Client: The target is a DUF2513 domain-containing protein from an unclassified Bradyrhizobium: MTRNMDTIRTLLLRLEALPIPTGAPFVLIDGNSEGVKVLADEDPRDLTYHLGLLKDKGLITSPGTNNMDSRIRFSGLSWDGYDFLDSVRDDKIWLKTKGAVERAGGFTLDLIIDLAKGFLKKQIENQTGIKL

The starting binder is a nanobody: QVQLQESGGGLVQAGGSLRLSCTTSGLDVSKASLSWFRQAPGEEREFVGAIIEGEPDPDYADSVKGRFTISRDNAKNTFYLQMNSLKTEDTAVYYCAATTSSTWILEGELDYWGQGTQVTVSS

Co-folded model of the target and the binder:
């Protein structure tokens, strides 16, 4: 299993929309969970792998410690998770960002965020005529 | 066919105690995740507490922590909600729910639900 930029973005969008019951301190999720696995052809092992990456990078809030279990305690996106997701939420921005990352020859979250914010700034300037 | 049935609801004065039971059939409670929810009229359903399969301790909503206790009796295929120090804001219909899924728990993934039992706390 390898890190996939599209899977990271897709999971963050799904987790943002995940219906956590009112009053619940967390939900327990993995690659099989409803709202995590949406398409029938998605591999639950790959989804579980990417959930682990989101936790390890601090893009989601995970209360407690799950040392022997691939399930993730999920209580929401972190500030860093929101910063990333808000930068890449628009499909056109995401396509441009992926293309620039490929030309730069690397993948880091900071690079993705910086490039996405740059494309978003340009899009706003073109639509409004306001120089940012 | 799995069925869950709550019992033990009723009228109780504030500061009092009440014990709810959820009797199950067709389900092995020792291998399930077991939950209590509640809903007051005009309010959305809210989580009360759960025993998650494979986890050592129950989890509770902040609003009931320290006052409510969930337990189970595997021999009777039953799980319980002990409610102490009851407040008028605890008035609601209480539901038990269960799943054998490896994941806990989005309401849409709770496979089995009881019909609910009314708890009324008077001042």
């Amino acid at each position: 299993m390898t890190r996939n930029m599209d899977t990271i973005r897709t999971l963050l969008l799904r987790l943002e929309a995940l219906p956590i019951p009112t009053g619940a301190p967390f939900v327990l999720i993995d690659g099989n969970s409803e709202g995590v696995k949406v398409l029938a052809d998605e591999d639950p092992r790959d989804l579980t792998y990417h959930l682990g990456l989101l936790k390890d990078k601090g893009l989601i809030t995970s209360p407690g410690t799950n040392n022997m279990d691939s399930r993730i305690r999920f209580s929401g996106l972190s500030w860093d998770g929101y910063d990333f997701l808000d930068s890449v939420r628009d499909d056109k921005i995401w396509l441009k960002t992926k293309g620039a990352v490929e030309r730069a020859g690397g993948f880091t979250l900071d690079l993705i965020i910086d490039l996405a914010k740059g494309f978003l700034k340009k899009q706003i300037e073109n639509q409004t005529g306001i120089k940012l | 066919q799995v069925q869950l049935q709550e019992s033990g609801g009723g009228l109780v004065q504030a500061g009092g105690s009440l014990r709810l039971s959820c009797t199950t059939s067709g389900l092995d409670v020792s291998k399930a995740s077991l939950s209590w929810f509640r809903q007051a009229p005009g309010e959305e359903r809210e989580f009360v507490g759960a025993i998650i399969e494979g986890e050592p301790d129950p989890d509770y909503a902040d609003s009931v922590k320290g006052r409510f206790t969930i337990s189970r009796d595997n021999a009777k295929n039953t799980f319980y909600l002990q409610m102490n120090s009851l407040k008028t804001e605890d008035t609601a219909v209480y539901y038990c729910a269960a799943t054998t899924s490896s994941t806990w728990i989005l309401e849409g993934e709770l496979d089995y639900w009881g019909q609910g039992t009314q708890v009324t706390v008077s001042s």

How does it sit?

Consultant: Numbering sequentially along each chain, its framework residues Phe37, Glu44, Glu46 and Phe47 hold the target loop from Pro21 to Pro25. CDR2 meets target Phe26, Arg71 and Arg73, while CDR3 follows the target strand from Val27 to Ile29 and reaches Leu18, Ser33, Glue34 and Arg71. Every structure and effect here is a computed prediction, not a measurement.

Client: How should a binder with T103E and W104I rank against the start, our first reference?

Consultant: Far below it, by prediction. Binder Thr103 rests against target Ile29 and Ser33, and Trp104 against Phe26 and Leu28, with a backbone hydrogen bond to the latter. The mutant cannot be placed reliably, and neither mutation can be blamed alone.

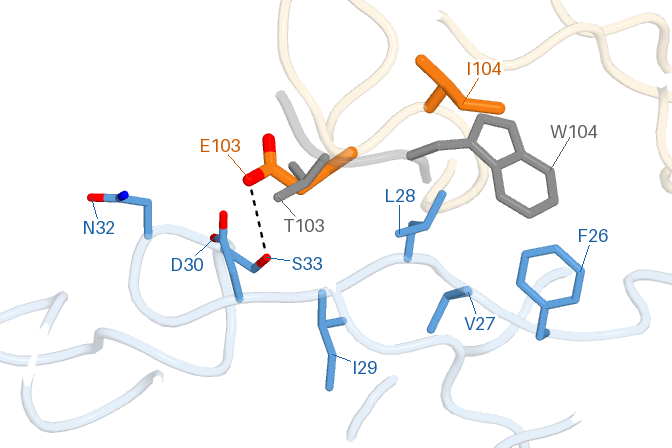
T103E and W104I near target Phe26, Leu28, Ile29 and Ser33, with old side chains gray, new ones orange and target residues blue. In every panel, a dashed line is a polar contact in that particular model; some don't hold up in repeat predictions, and the text doesn't count them.

Client: Were the binder to carry L106F, how would it fare?

Consultant: Likely worse. Phenylalanine touches target Leu18 and Val27 as leucine does, but binder Thr103 leaves target Ile29 and Trp104 loses its backbone bond. The larger ring may push CDR3 out of position.

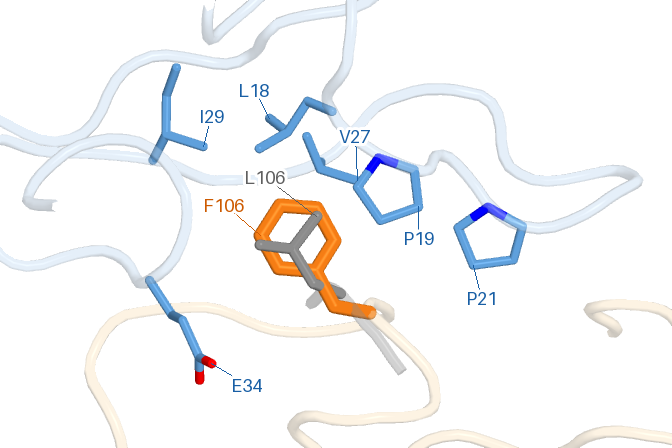
L106F near target Leu18 and Val27.

Client: Would T103A with L106S make a stronger or weaker candidate?

Consultant: Much weaker, the prediction suggests, with no dependable placement. Both side chains shrink, plausibly giving up threonine's contact with target Ile29 and Ser33 and leucine's with Leu18 and Val27.

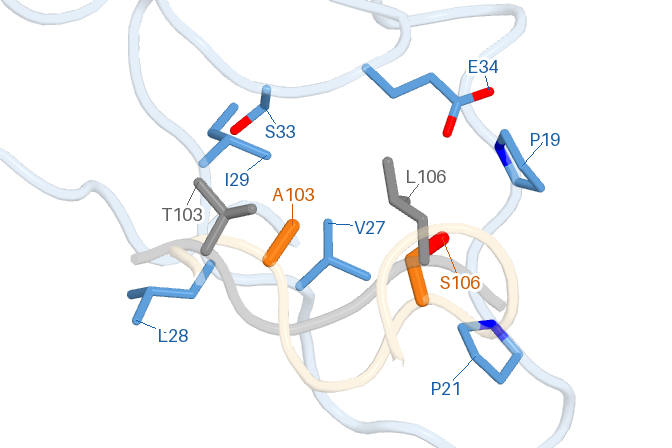
T103A and L106S near target Val27, Ile29 and Ser33.

Client: Where does I52V with L106K land?

Consultant: Far below the reference, with no trustworthy modelled arrangement. Binder Ile52 normally touches target Phe26. Putting a charge where Leu106 meets hydrophobic target Leu18 and Val27 looks costly, though the mutations are not separated.

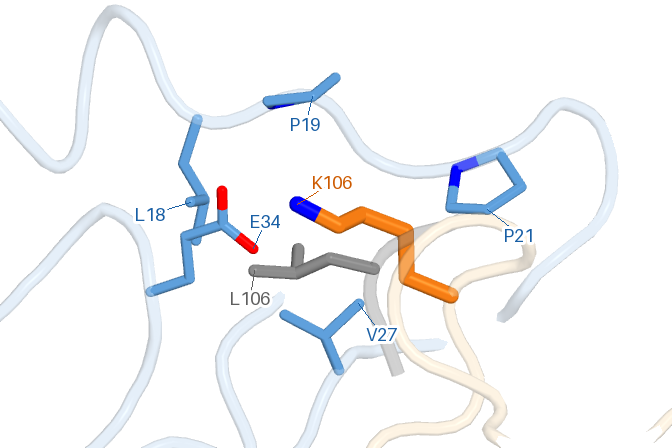
L106K near target Leu18 and Val27.

Client: Should D59F with W104F count as a gain of binding?

Consultant: No, predicted binding is about unchanged. Binder Phe59 touches target Phe26 as aspartate does. Phe104 keeps the backbone bond to target Leu28 but loses tryptophan's packing. Meanwhile, binder Ile52 shifts from target Phe26 to Leu28, and Glu55 gains a salt bridge to target Arg71, perhaps compensating.

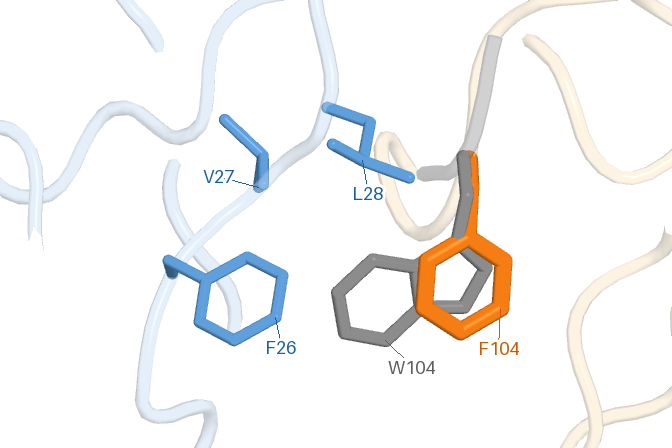
W104F near target Phe26, Val27 and Leu28.

Client: How should T103S with W104A rank?

Consultant: Above the reference in the prediction, so both carry forward. Binder Ser103 trades threonine's packing for a hydrogen bond to the backbone of target Leu28. Ala104 holds none of tryptophan's contacts steadily, but binder Ile105 now reaches target Phe26. The smaller pair may let CDR3 settle better against the strand, though neither earns credit alone.

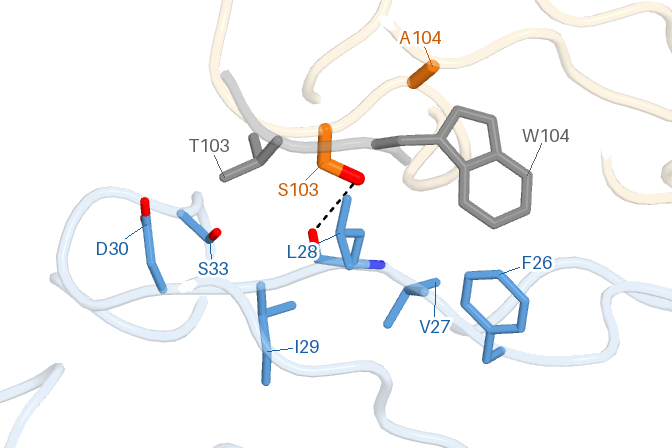
T103S and W104A near target Phe26, Leu28 and Ile29.

Client: How would this new reference fare with V29I?

Consultant: Likely worse. Neither valine nor isoleucine at this CDR1 position makes lasting contact with the target, so the contacts leave the loss unexplained.

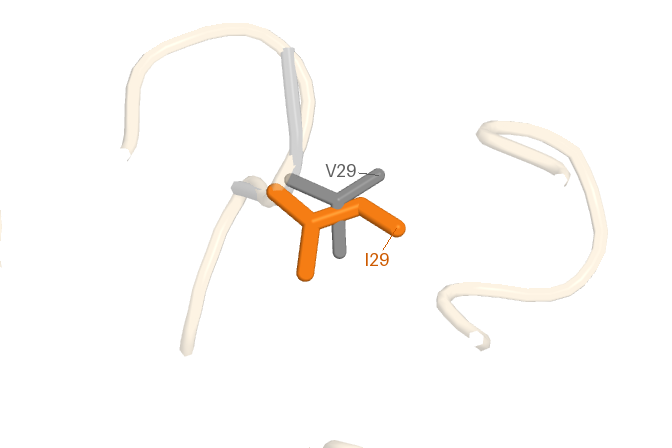
V29I, with no target residue close enough to draw.

Client: Would I105M be stronger or weaker?

Consultant: Stronger, as modelled, and it becomes the reference. Methionine keeps target Phe26 and Val27 and exchanges Pro21 for Pro25. Binder Ala104 also settles against target Leu28, and binder Glu107 against Pro21. The flexible, unbranched side chain may help its neighbours fit.

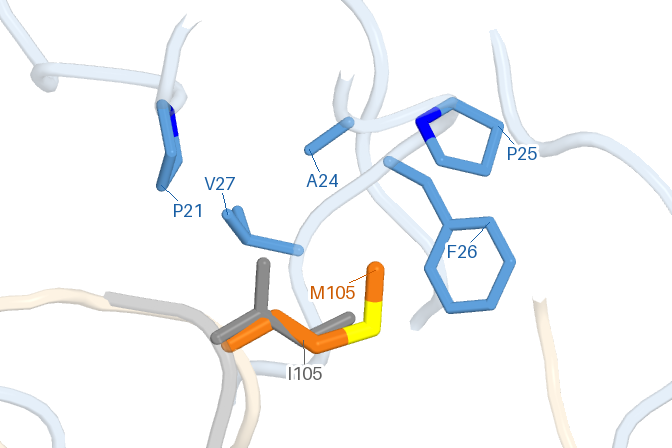
I105M near target Pro21, Pro25, Phe26 and Val27.

Client: Where does G54L land?

Consultant: Below the reference, by prediction. Glycine and leucine both only graze target Arg71, so contacts give no explanation. CDR2 may benefit from glycine's backbone freedom.

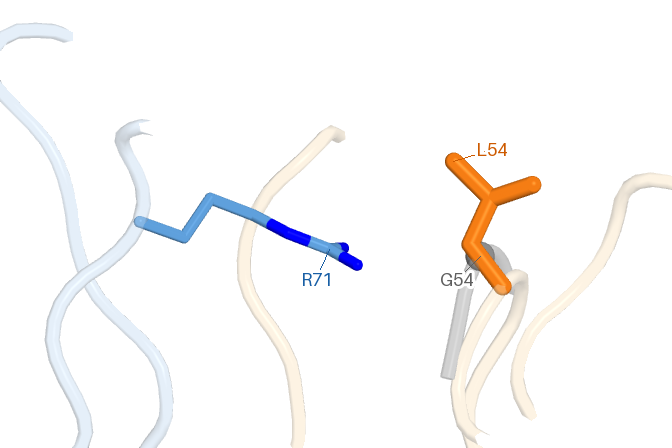
G54L near target Arg71.

Client: Is E53D with G54D a gain-of-binding mutant?

Consultant: No, it is expected to lose binding. Binder Asp53 replaces a backbone hydrogen bond to target Arg71 with a salt bridge, and Asp54 loses glycine's faint touch there. Binder Glu55 escapes the like charge of target Asp69 but loses its own bridge to Arg71. Removing glycine may again matter, though this pair cannot establish that.

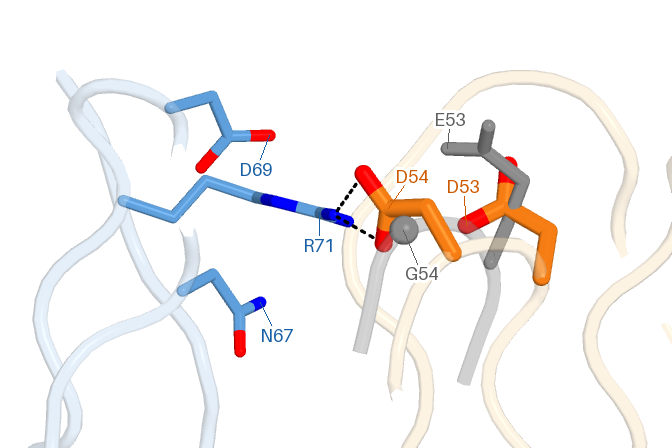
E53D and G54D near target Asn67, Asp69 and Arg71.

Client: How should S102N with L106I rank?

Consultant: Far below the reference, as computed. Asparagine preserves serine's hydrogen bonds to target Asp30 and Arg71, while isoleucine keeps target Val27 but loses Leu18. Binder Ala104 loses its packing and the backbone bond it has to target Leu28 in the reference, and Glu107 leaves target Pro21. Isoleucine's different branching is a plausible cause, but it is not isolated.

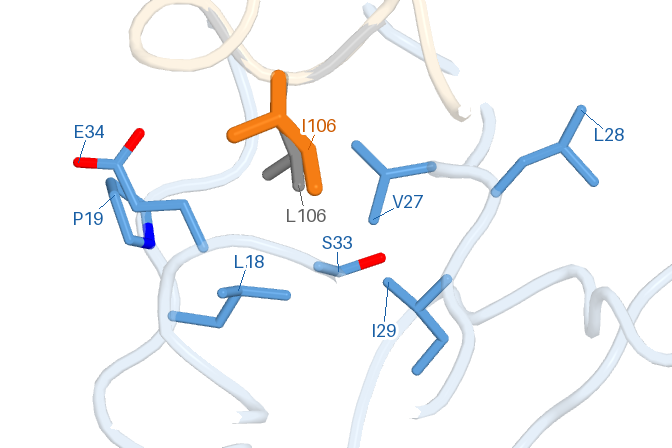
L106I near target Leu18, Val27 and Leu28.

Client: Were the binder to carry S102R, how would it do?

Consultant: Likely on par, so the reference stays. The hydrogen bond to target Asp30 becomes a salt bridge, and the backbone bond to Arg71 remains. The new arginine also lies against target Arg71, where repulsion may cancel the benefit.

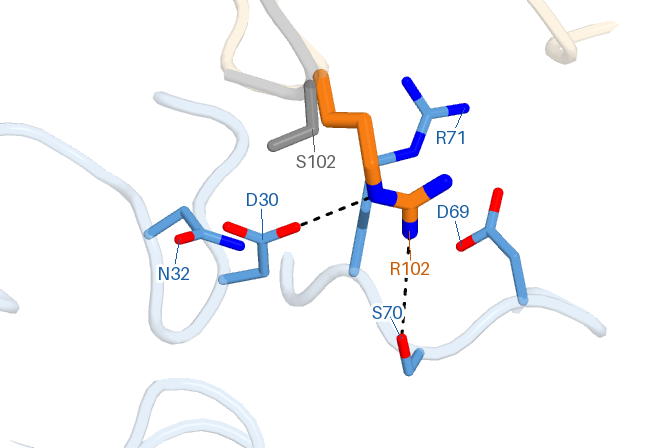
S102R near target Asp30 and Arg71.

Client: Would S101K with M105I be stronger or weaker?

Consultant: Stronger in the prediction, making it the new reference. Restored Ile105 touches target Pro21 instead of Pro25, keeping Phe26 and Val27, and binder Glu55 loses its bridge to target Arg71. Only Lys101 distinguishes this mutant from the earlier T103S and W104A reference, which points to lysine as the helpful change. The contacts cannot say why, since neither serine nor lysine there steadily touches the target.

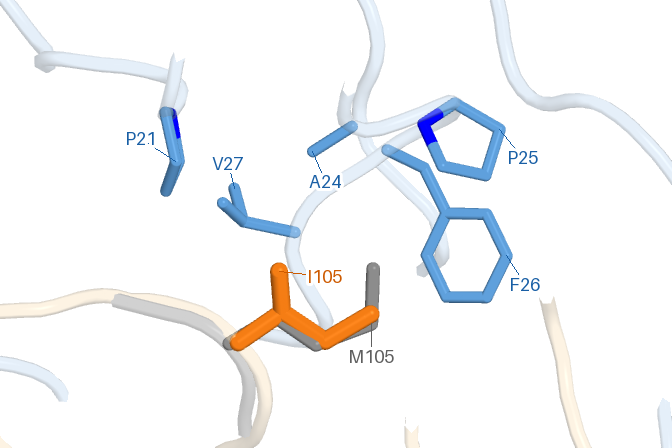
M105I near target Pro21, Pro25, Phe26 and Val27.

Client: Where does S103I land?

Consultant: Far below, by prediction. Serine by now only brushes target Leu28 and Ser33, whereas isoleucine presses against Leu28 and Ile29. However, binder Ser102 loses its bond to target Asp30, and Ala104 loses both bond and packing with target Leu28. The added bulk seems to wedge the loop off the strand.

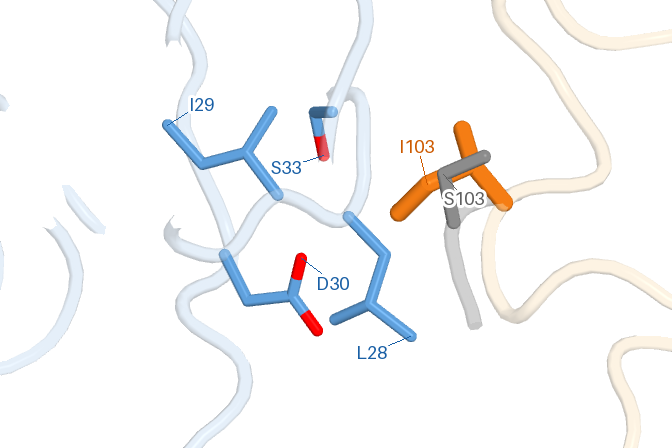
S103I near target Leu28, Ile29 and Asp30.

Client: Should S102G be considered a gain of binding?

Consultant: No, modelled binding falls. Glycine loses the bonds to target Asp30 and Arg71, only skimming the latter. Binder Ala104 and Glu107 let go of target Leu28 and Pro21. New contacts, from binder Glu55 and Ser103 to target Leu28 and from binder Ala61 to target Gly23, apparently cannot compensate for what may be a looser loop.

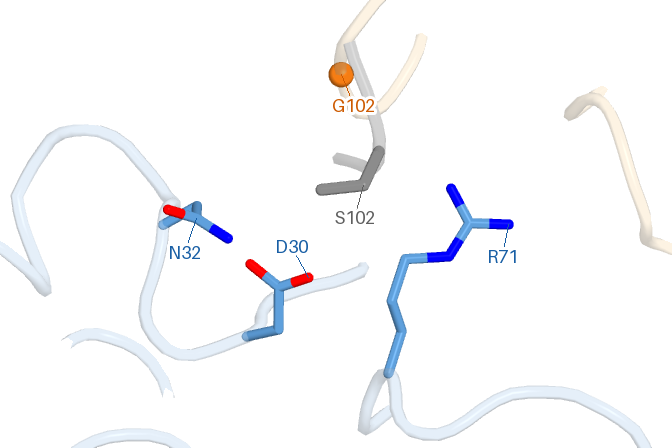
S102G near target Asp30, Asn32 and Arg71.

Client: How should D59N rank?

Consultant: Level in the prediction, so it is not kept. Aspartate and asparagine both lean on target Phe26, suggesting that the charge matters little here.

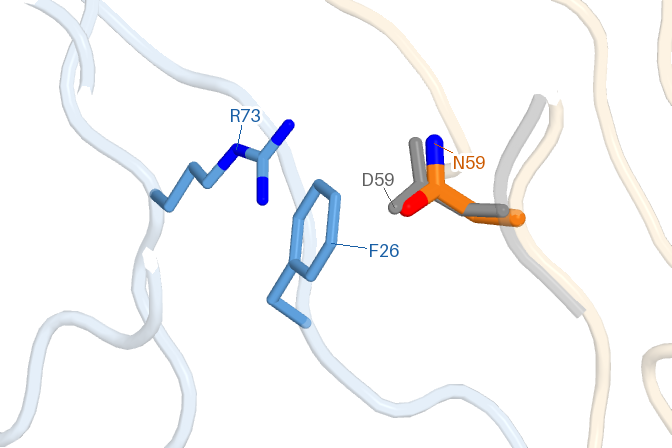
D59N near target Phe26 and Arg73.

Client: How would the binder fare with A104L and G108R?

Consultant: Likely far worse. Where glycine hardly reaches target Glu34, Arg108 adds a salt bridge, a bond to its backbone, and packing against it and target Pro19. Yet Leu104 loses alanine's backbone bond and nearly all contact with target Leu28. That loss may outweigh the additions, though either mutation could be responsible.

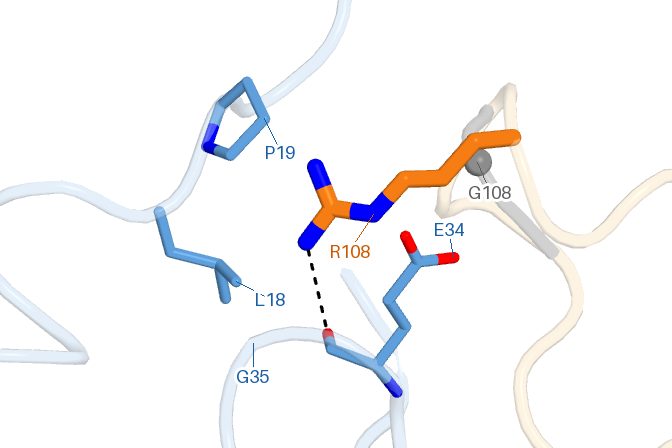
G108R near target Pro19 and Glu34.

Client: Which design is best overall?

Consultant: The one carrying S101K, T103S and W104A, predicted to bind far better than the start, with a confidently modelled interface: QVQLQESGGGLVQAGGSLRLSCTTSGLDVSKASLSWFRQAPGEEREFVGAIIEGEPDPDYADSVKGRFTISRDNAKNTFYLQMNSLKTEDTAVYYCAATTKSSAILEGELDYWGQGTQVTVSS

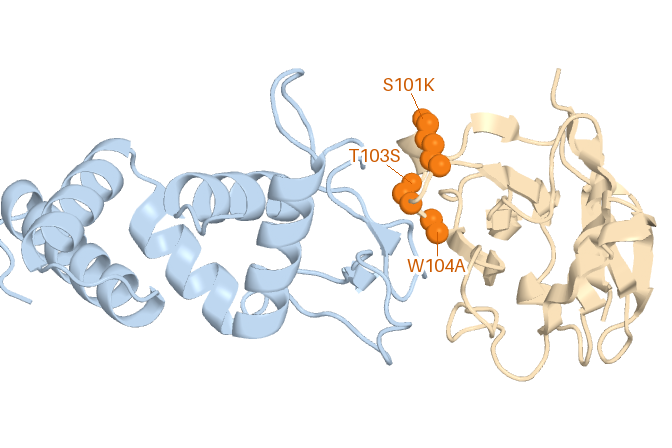
The final complex, with the target pale blue, the binder pale orange and side chains that differ from the start as orange spheres.

Client: What does this target want from a binder?

Consultant: The predictions favor a CDR3 lying close along the target strand. That means small residues at binder positions 103 and 104, with the backbone of 104 bonded to target Leu28, followed by hydrophobic ones: isoleucine or methionine at 105 against target Phe26 and Val27, and leucine at 106 against Leu18 and Val27. Binder position 102 suits a side chain that bonds to target Asp30. Binder Lys101, Val29 and Gly54 are favored despite little or no contact, while 59 is tolerant. The framework's hold on target Pro21 to Pro25 remains in the final design, though no mutation probes it.

They argue against isoleucine at 103, glycine at 102 and replacing Leu106, and less certainly against leucine or isoleucine at 104, seen only in pairs. Extra contacts do not pay in the mutants that gain them while giving up the bond to the backbone of target Leu28 altogether.